# Side-chain changes in a minibinder against a bifunctional NMN adenylyltransferase/Nudix hydrolase

The binder covers a surface made of loops and short stretches of strand on a bifunctional NMN adenylyltransferase/Nudix hydrolase from Hyphomicrobiales, represented here by what may be a single domain. This surface includes an aromatic segment near the N-terminus, a proline-containing loop and an acidic patch. All structures and outcomes are computed, and none is measured.

Target sequence: MSRFYPDAPRVGVSVLCLKDNKALMIKRGKEPYLGHWSLPGGLVELGETLKQAAARELLEETGVQAALGEPVETFDSIDRDEHGKVVTHFILTVFRGSYLSGSALAGDDAADVAWVHTDDLENRPTTPGTPERIRRLMLV

Starting binder sequence: SRERRERAIRETRELLAKWRKELAGDEKGQRVVNFYQNKLNQMIAQGASANKLEILLSMVRGVPDFLQ

Co-folded model of the target and the binder:
């Protein structure tokens, strides 16, 4: 189902997984932002809770399991054309989690995975706003 | 910078022209190309920064994947 001109909002999740002042990040393996680093995440599948989707995406993309807390941020992303018609609509929820197990290995659509120290977030190209979001949400 | 801004504009125009041709006969694809062309035009008129224009370019690169 296309993400353009959808018949319903698309619901997504991401995970700020923390270990010893490092955030687990993935390198995107497809457009948009191919080759840019972001938090692990993806779309919620029919029948999943937000937390179930977050844990699944984390495991699929990185091989890591984490103790997930309650959502730390939820926001809308809506684009409209000049006629007011919705072009894209995402509802996005971020979980914070503490590392439990797994050696980080890139999986699924991720091209790479890394534990990135929160002082070094700008050393890689990232999706817009990701370093600021990580630093803000690690303190929530 | 001025050079980054001009490059982002040029690359976005070129890519939109490419998608318009490759998506000929795809009505939704044509609407999407028109949407991004209009957004580019508005951002140029408003003096949008190089950072904002590069964000637009990255989204335009993703058009085929989002259409699937």
């Amino acid at each position: 189902m296309s993400r353009f001109y959808p018949d319903a909002p698309r619901v997504g999740v991401s995970v700020l997984c923390l270990k010893d002042n490092k955030a687990l990040m993935i390198k995107r393996g497809k457009e948009p932002y191919l080759g840019h680093w972001s938090l692990p995440g993806g779309l919620v599948e029919l029948g999943e809770t937000l937390k179930q989707a977050a844990a699944r995406e984390l495991l699929e993309e990185t091989g890591v399991q984490a103790a997930l807390g309650e959502p730390v941020e939820t926001f809308d992303s809506i684009d409209r054309d000049e006629h007011g018609k919705v072009v894209t609509h995402f509802i996005l929820t971020v979980f914070r989690g503490s590392y439990l197990s797994g050696s980080a290995l890139a999986g699924d659509d991720a091209a790479d995975v890394a534990w990135v120290h929160t002082d070094d977030l700008e050393n890689r190209p990232t999706t817009p706003g990701t370093p600021e979001r990580i630093r803000r949400l690690m303190l929530v | 910078s001025r050079e980054r801004r001009e490059r982002a504009i040029r690359e976005t125009r070129e890519l939109l022209a490419k998608w318009r041709k490759e998506l000929a006969g795809d009505e939704k694809g044509q609407r999407v190309v028109n949407f991004y062309q209009n957004k580019l035009n508005q951002m140029i008129a408003q003096g949008a920064s190089a950072n904002k224009l590069e964000i637009l370019l990255s989204m335009v690169r993703g058009v085929p994947d989002f259409l699937q």

The 68-residue binder meets the target through its second and third helices. Each variant is built from and compared with the working design, the best found up to that point. Changes always come in pairs, so neither one alone can be credited with an outcome. Residues belong to the binder unless assigned to the target.

## 1. Positions 35 and 59

With glutamate in place of Phe35 and tyrosine in place of Met59, the modelled interface deteriorates sharply, and no reliable pose emerges. Phe35, in helix 2, lies against target Asp79, Asp81 and Val87, where a carboxylate would probably be repelled. In helix 3, tyrosine may fit target Pro32 less well than flexible methionine.

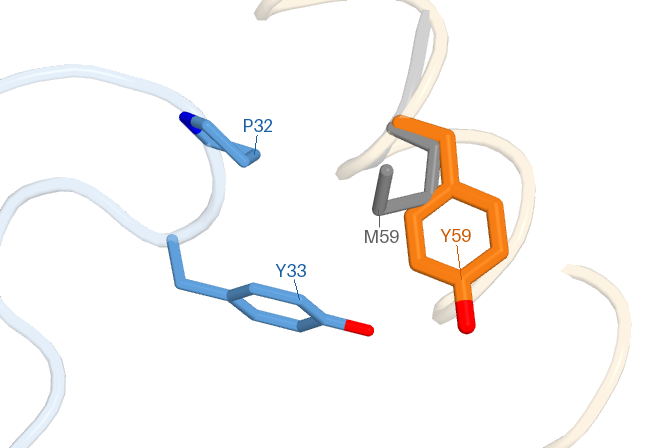
Tyrosine in place of Met59, overlaid on the earlier pose near target Pro32 and Tyr33, with the old side chain gray, the new one orange and target residues blue. Throughout, dashed lines are the polar contacts of just the one model drawn; the text goes by what most predictions agree on, which may be fewer bonds.

## 2. Positions 28 and 31

Proline in place of Lys28 and tyrosine in place of Arg31 make the modelled interface deteriorate severely, leaving its placement uncertain. Lys28 hydrogen-bonds to the backbone of target Phe4 and, like Arg31, touches target Tyr5. Proline cannot donate that bond and may distort helix 2.

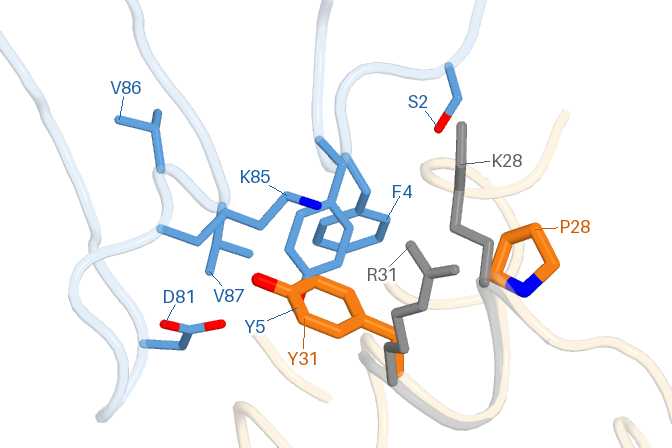
Proline in place of Lys28 and tyrosine in place of Arg31, overlaid on the earlier pose near target Phe4, Tyr5 and Lys85.

## 3. Positions 63 and 66

Given leucine in place of Val63 and histidine in place of Phe66, the modelled interface deteriorates greatly, with no dependable pose. Val63 touches target Phe4, while Phe66 nestles among target Arg3, Phe4, Pro32 and Phe90. The smaller, more polar histidine plausibly suits this largely nonpolar site poorly.

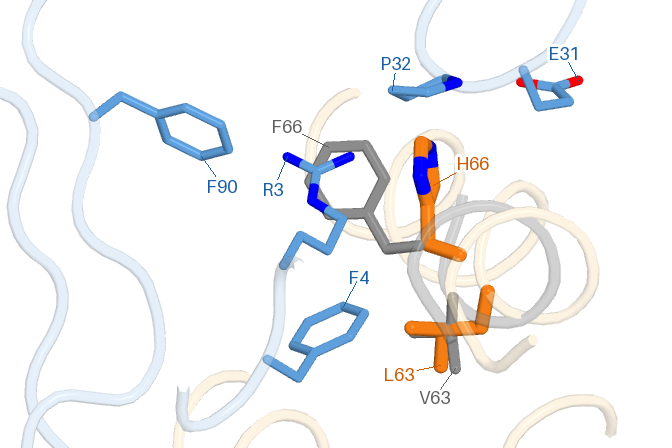
Leucine in place of Val63 and histidine in place of Phe66, with target Phe4, Pro32 and Phe90.

## 4. Positions 35 and 55

Aspartate in place of Phe35, paired with valine in place of Ile55, causes the modelled interface to deteriorate markedly. No pose is convincing. Negative charge again replaces the ring beside the target's aspartates, and valine offers less reach toward target Pro128, which Ile55 touches.

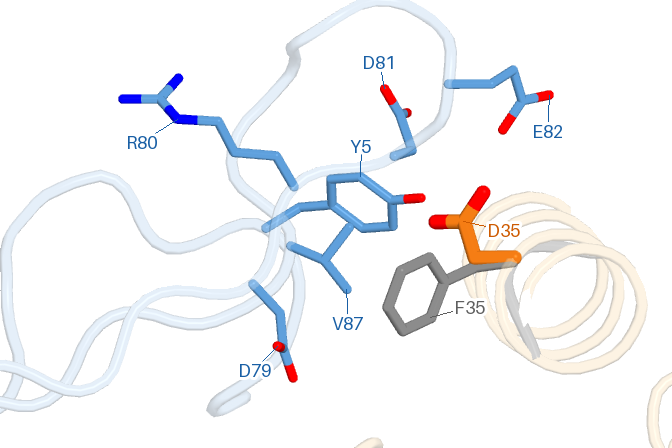
Aspartate in place of Phe35, overlaid on the earlier pose near target Asp79, Asp81 and Val87.

## 5. Positions 32 and 68

This variant has alanine in place of Val32 and leucine in place of Gln68, and the modelled interface deteriorates steeply, without a settled pose. Val32 rests on target Phe4 and Tyr5, whereas the terminal Gln68 only grazes target Met1 and Ser2. Lost nonpolar packing at position 32 seems the likelier cause.

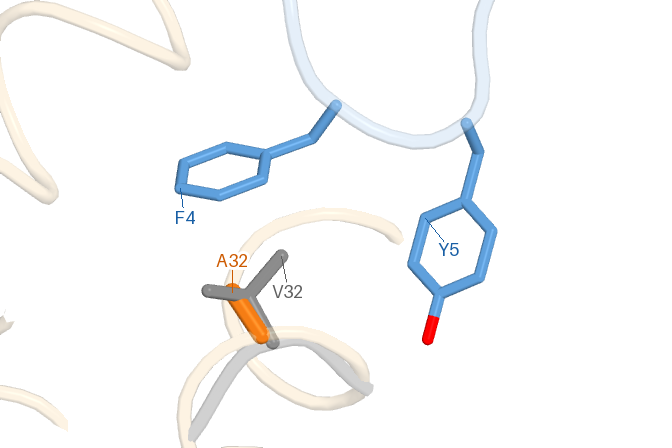
Alanine in place of Val32, overlaid on the earlier pose near target Phe4 and Tyr5.

## 6. Positions 59 and 68

With asparagine in place of Met59 and aspartate in place of Gln68, the modelled interface deteriorates so far that the binder cannot be reliably placed. Short, polar asparagine is probably a poor substitute for methionine against target Pro32.

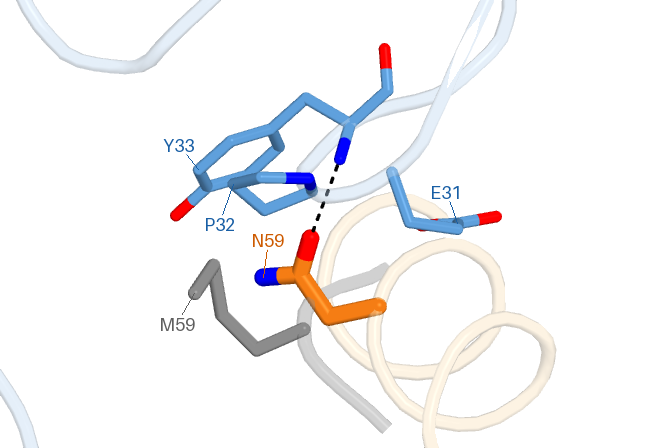
Asparagine in place of Met59, with target Glu31, Pro32 and Tyr33.

## 7. Positions 58 and 67

Arginine in place of Ser58 and threonine in place of Leu67 bring a large deterioration of the modelled interface and no trustworthy pose. Arginine may be too bulky where Ser58 meets target Tyr33, and threonine offers target Phe4 less nonpolar surface than leucine.

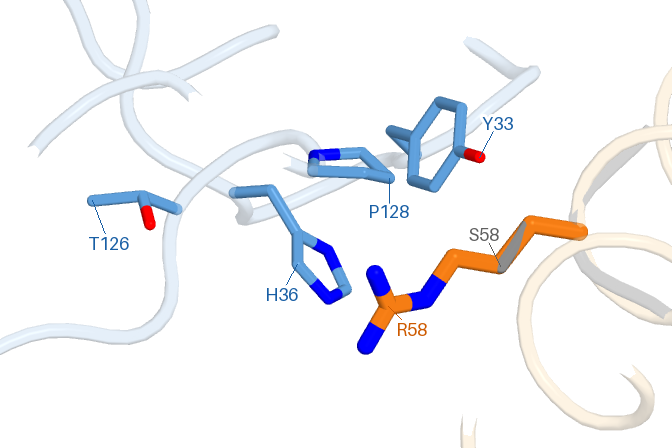
Arginine in place of Ser58, overlaid on the earlier pose near target Tyr33, His36 and Pro128.

## 8. Positions 31 and 36

When the binder has lysine in place of Arg31 and asparagine in place of Tyr36, the modelled interface deteriorates sharply and its pose becomes uncertain. Lysine retains the positive charge that Arg31 holds near target Lys85. Asparagine removes a ring that leans on target Phe4, probably the greater disruption.

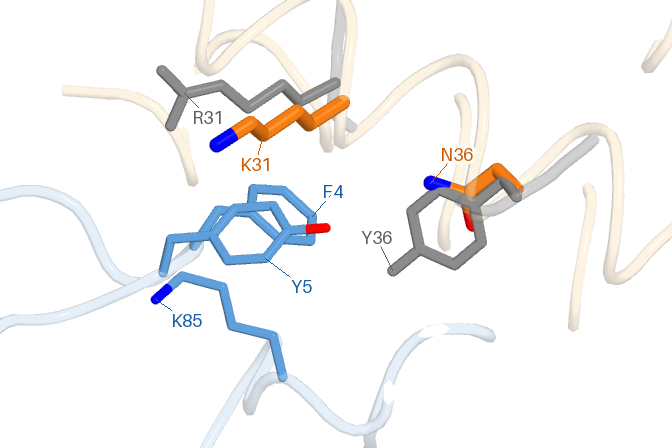
Lysine in place of Arg31 and asparagine in place of Tyr36, with target Phe4, Tyr5 and Lys85.

## 9. Positions 34 and 55

With lysine in place of Asn34 and glutamine in place of Ile55, the modelled interface improves. Asn34 has no consistent target contact, while Lys34 just reaches target Glu82, where opposite charges may help. Gln55 keeps the contact with target Pro128, and Asp65 gains a hydrogen bond to the backbone of target Glu31. This variant becomes the working design.

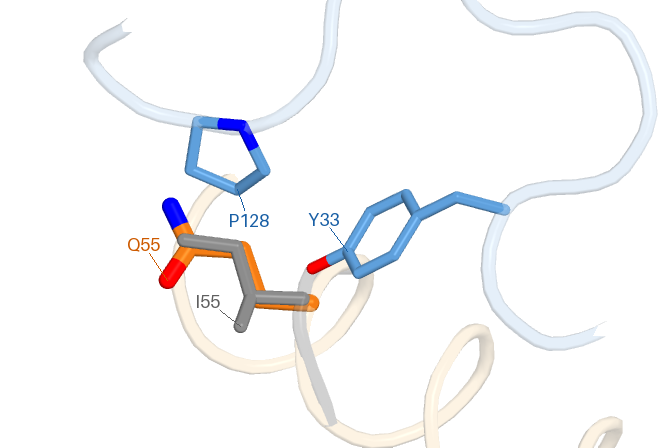
Glutamine in place of Ile55, with target Tyr33 and Pro128.

## 10. Positions 36 and 61

Methionine in place of Tyr36 and asparagine in place of Arg61 make the modelled interface deteriorate greatly, and no credible pose remains. Methionine may not reproduce tyrosine's fit against target Phe4. Asparagine lacks the reach and positive charge of Arg61, which lies along target Glu31.

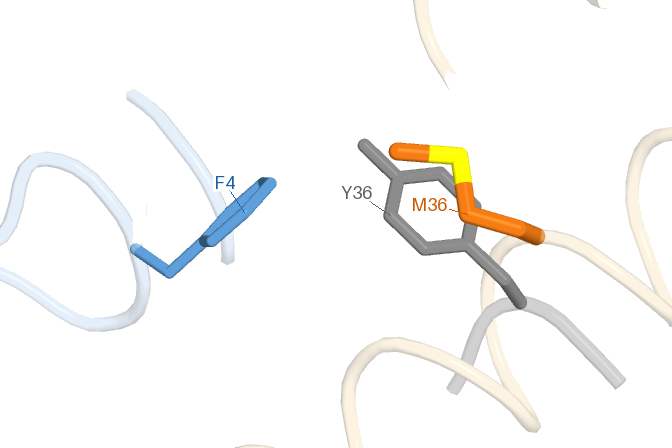
Methionine in place of Tyr36, with target Phe4.

## 11. Positions 35 and 67

For leucine in place of Phe35 and phenylalanine in place of Leu67, the modelled interface deteriorates substantially. Leu35 keeps target Asp79 and Val87 but loses Asp81. Phe67 still touches target Phe4 but lacks leucine's backbone hydrogen bond to target Ser2. Arg31 gains a salt bridge to target Asp81, yet Lys28 loses target Phe4 and Val32 loses target Tyr5, suggesting that helix 2 shifts.

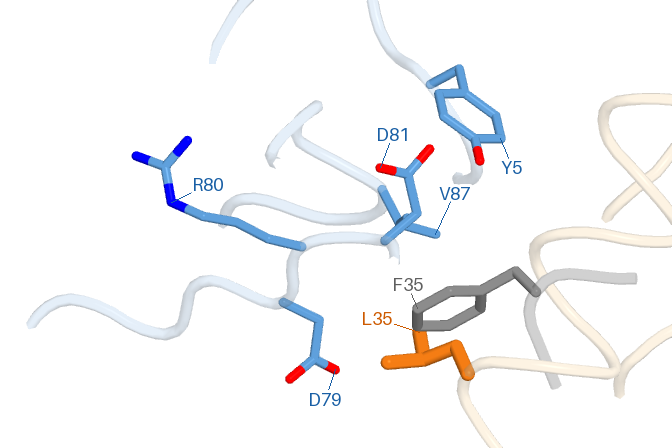
Leucine in place of Phe35, with target Asp79, Asp81 and Val87.

## 12. Positions 65 and 67

Tryptophan in place of Asp65 comes with serine in place of Leu67, and the modelled interface deteriorates severely, with no clear placement. Bulky tryptophan is unlikely to preserve aspartate's hydrogen bond to the backbone of target Glu31, and serine leaves little to cover target Phe4.

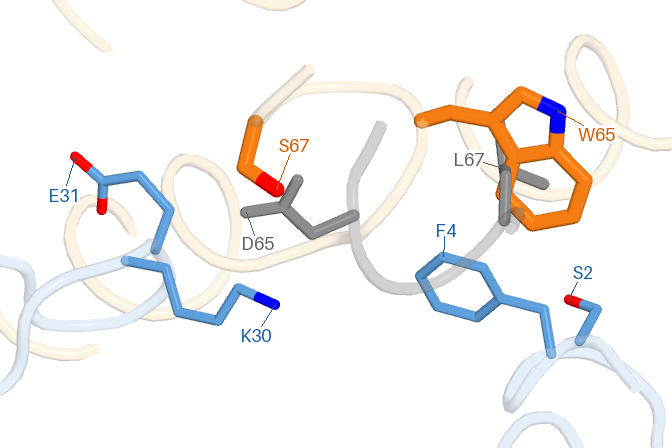
Tryptophan in place of Asp65 and serine in place of Leu67, overlaid on the earlier pose near target Phe4, Lys30 and Glu31.

## 13. Positions 31 and 35

Given methionine in place of Arg31 and histidine in place of Phe35, the modelled interface improves. Met31 keeps the contact with target Tyr5 without putting positive charge near target Lys85. His35 retains target Asp81 and Val87 and hydrogen-bonds to target Asp79, which phenylalanine merely touches. Both plausibly match the local charges better. Lys34 now forms a salt bridge with target Glu82, although Asp65 loses its hydrogen bond. Both changes enter the working design.

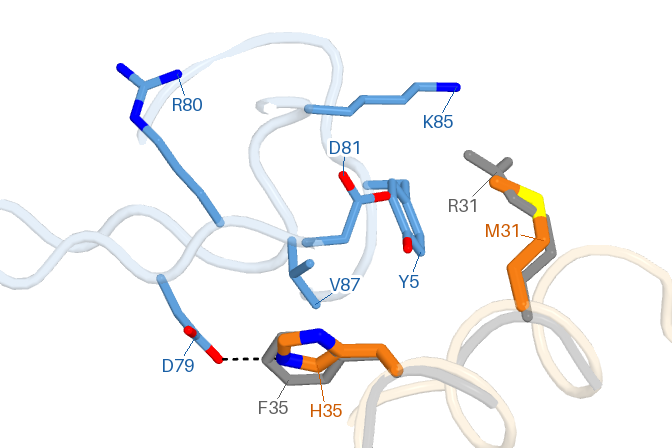
Methionine in place of Arg31 and histidine in place of Phe35, with target Tyr5, Asp79, Asp81 and Lys85.

## 14. Positions 36 and 63

With phenylalanine in place of Tyr36 and alanine in place of Val63, the modelled interface deteriorates markedly. Both positions still touch target Phe4, though Lys28 no longer rests against it. Trimming a hydroxyl and two methyl groups may loosen the fit, but the contacts do not explain so large a decline.

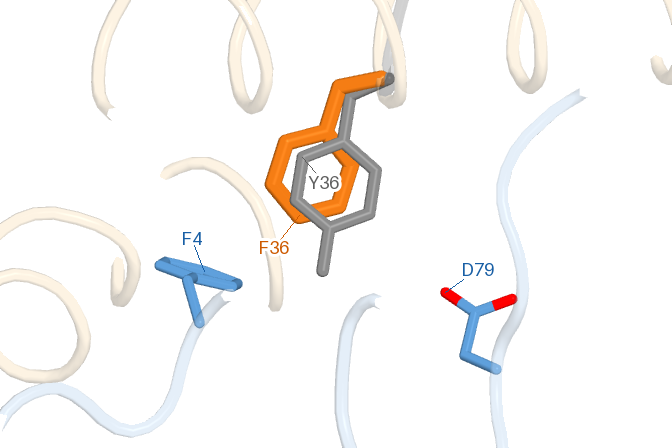
Phenylalanine in place of Tyr36, with target Phe4 and Asp79.

## 15. Positions 36 and 61

Valine in place of Tyr36 and asparagine in place of Arg61 cause the modelled interface to deteriorate steeply, leaving no reliable pose. Valine is short and less favorable in a helix, so it may serve target Phe4 poorly. Asparagine again gives up arginine's reach toward target Glu31.

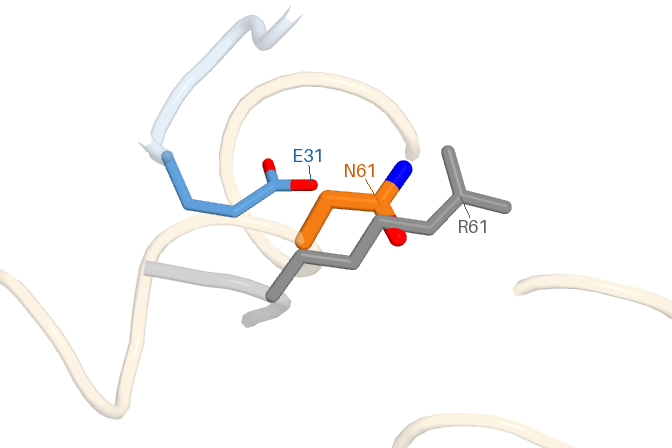
Asparagine in place of Arg61, with target Glu31.

## 16. Positions 31 and 67

Under arginine in place of Met31 and isoleucine in place of Leu67, the modelled interface deteriorates greatly. Both positions keep their aromatic partners, but positive charge returns beside target Lys85, and Phe66 loses target Phe90. These costs apparently outweigh new hydrogen bonds from the Ile67 backbone to target Ser2 and from Ser58 to the backbone of target Tyr33.

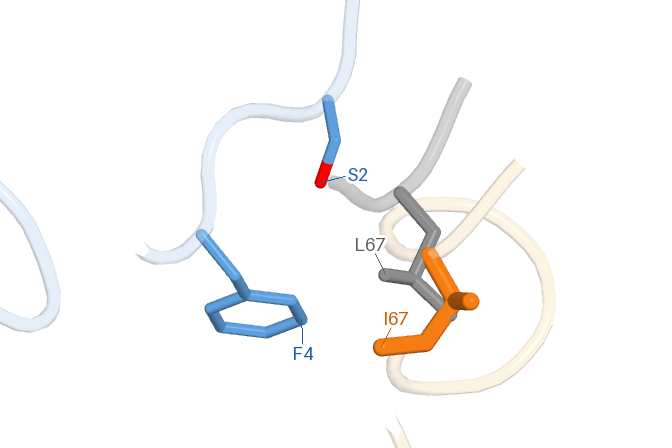
Isoleucine in place of Leu67, with target Ser2 and Phe4.

## 17. Positions 65 and 66

With glutamate in place of Asp65 and tyrosine in place of Phe66, the modelled interface improves. Asp65 only brushes target Glu31, whereas the longer Glu65 forms a salt bridge with target Lys30, a plausible source of the gain. Tyr66 preserves phenylalanine's packing and its backbone hydrogen bonds to target Ser2 and Arg3. The working design takes both changes.

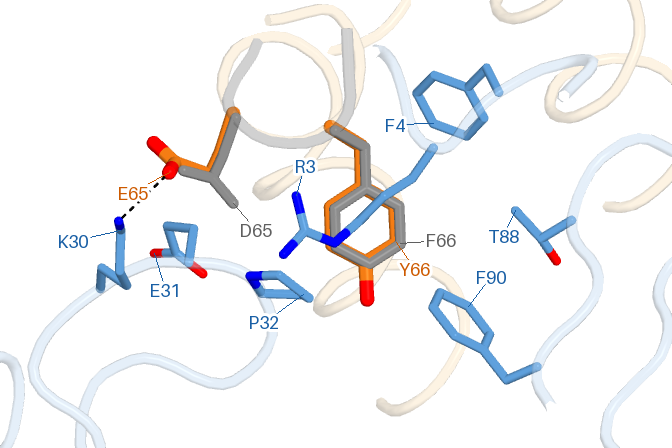
Glutamate in place of Asp65 and tyrosine in place of Phe66, with target Phe4, Lys30, Pro32 and Phe90.

## 18. Positions 59 and 67

Glutamine in place of Met59 and glutamine in place of Leu67 make the modelled interface deteriorate sharply. Gln59 keeps target Tyr33 but loses Pro32, and Gln67 leaves target Phe4 for Glu31. Despite new contacts from Met31 and Gly62, Val63 loses target Phe4, Glu65 its salt bridge and Tyr66 its bond to target Ser2. Polar replacements appear to unseat helix 3.

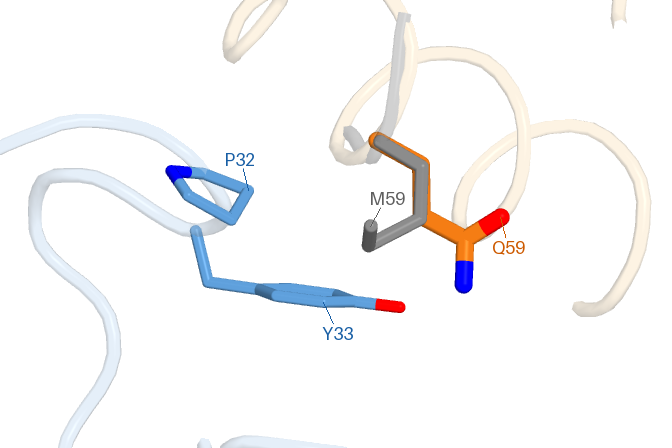
Glutamine in place of Met59, with target Pro32 and Tyr33.

## 19. Positions 28 and 61

With arginine in place of Lys28 and histidine in place of Arg61, the modelled interface is essentially unchanged. Arg28 keeps the hydrogen bond to the backbone of target Phe4 while trading target Tyr5 for Ser2. His61 still touches target Glu31, suggesting that arginine is dispensable there. The working design is retained.

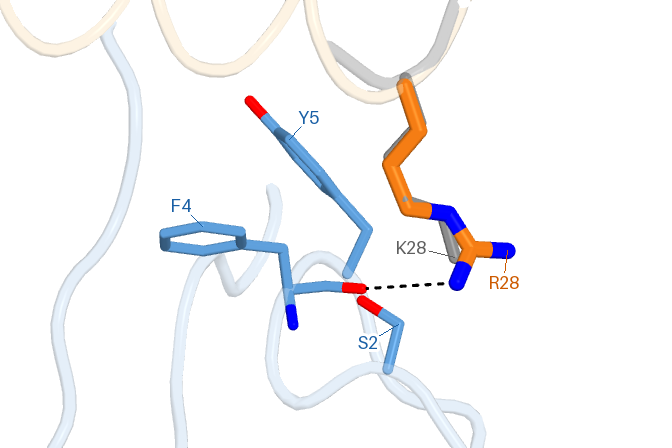
Arginine in place of Lys28, with target Ser2, Phe4 and Tyr5.

## The resulting design

Variant 17 is the best overall, carrying Met31, Lys34, His35, Gln55, Glu65 and Tyr66. Its modelled interface is confidently predicted and greatly improved over the start.

Final binder sequence: SRERRERAIRETRELLAKWRKELAGDEKGQMVVKHYQNKLNQMIAQGASANKLEQLLSMVRGVPEYLQ

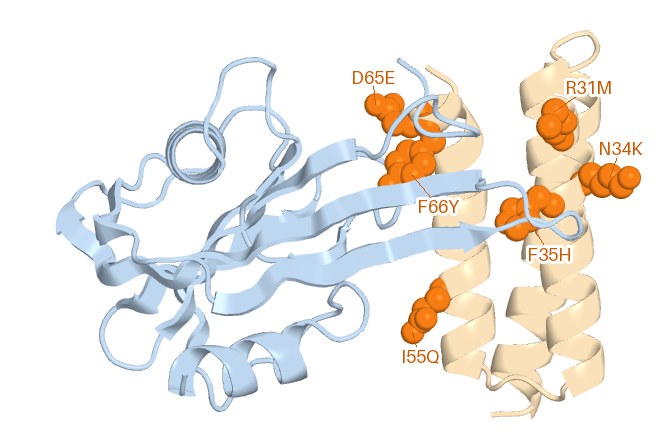
The final complex, with the target pale blue, the binder pale orange and side chains that differ from the start as orange spheres.

## What the predictions favor on this target

The predictions favor close packing around target Phe4, supplied by Val32, Tyr36, Val63, Leu67 and phenylalanine or tyrosine at position 66. Met59 covers target Pro32 and Tyr33, with a small Ser58 alongside. Position 28 suits lysine or arginine, which can hydrogen-bond to the target backbone.

Around this core, the favored side chains complement local charge: histidine at 35 and Lys39 toward target Asp79, Asn38 and lysine at 34 toward target Glu82, glutamate at 65 toward target Lys30, and neutral methionine at 31 near target Lys85. Position 55 accepts glutamine, and position 61 accepts histidine.

Because the changes are paired, individual effects remain inferences. The predictions nonetheless argue against acids at 35, positive charge at 31, proline at 28 and smaller or more polar residues in the nonpolar core. Every variant that alters Tyr36, Met59, Val63 or Leu67 fares far worse in the models, even when the replacement is chemically similar.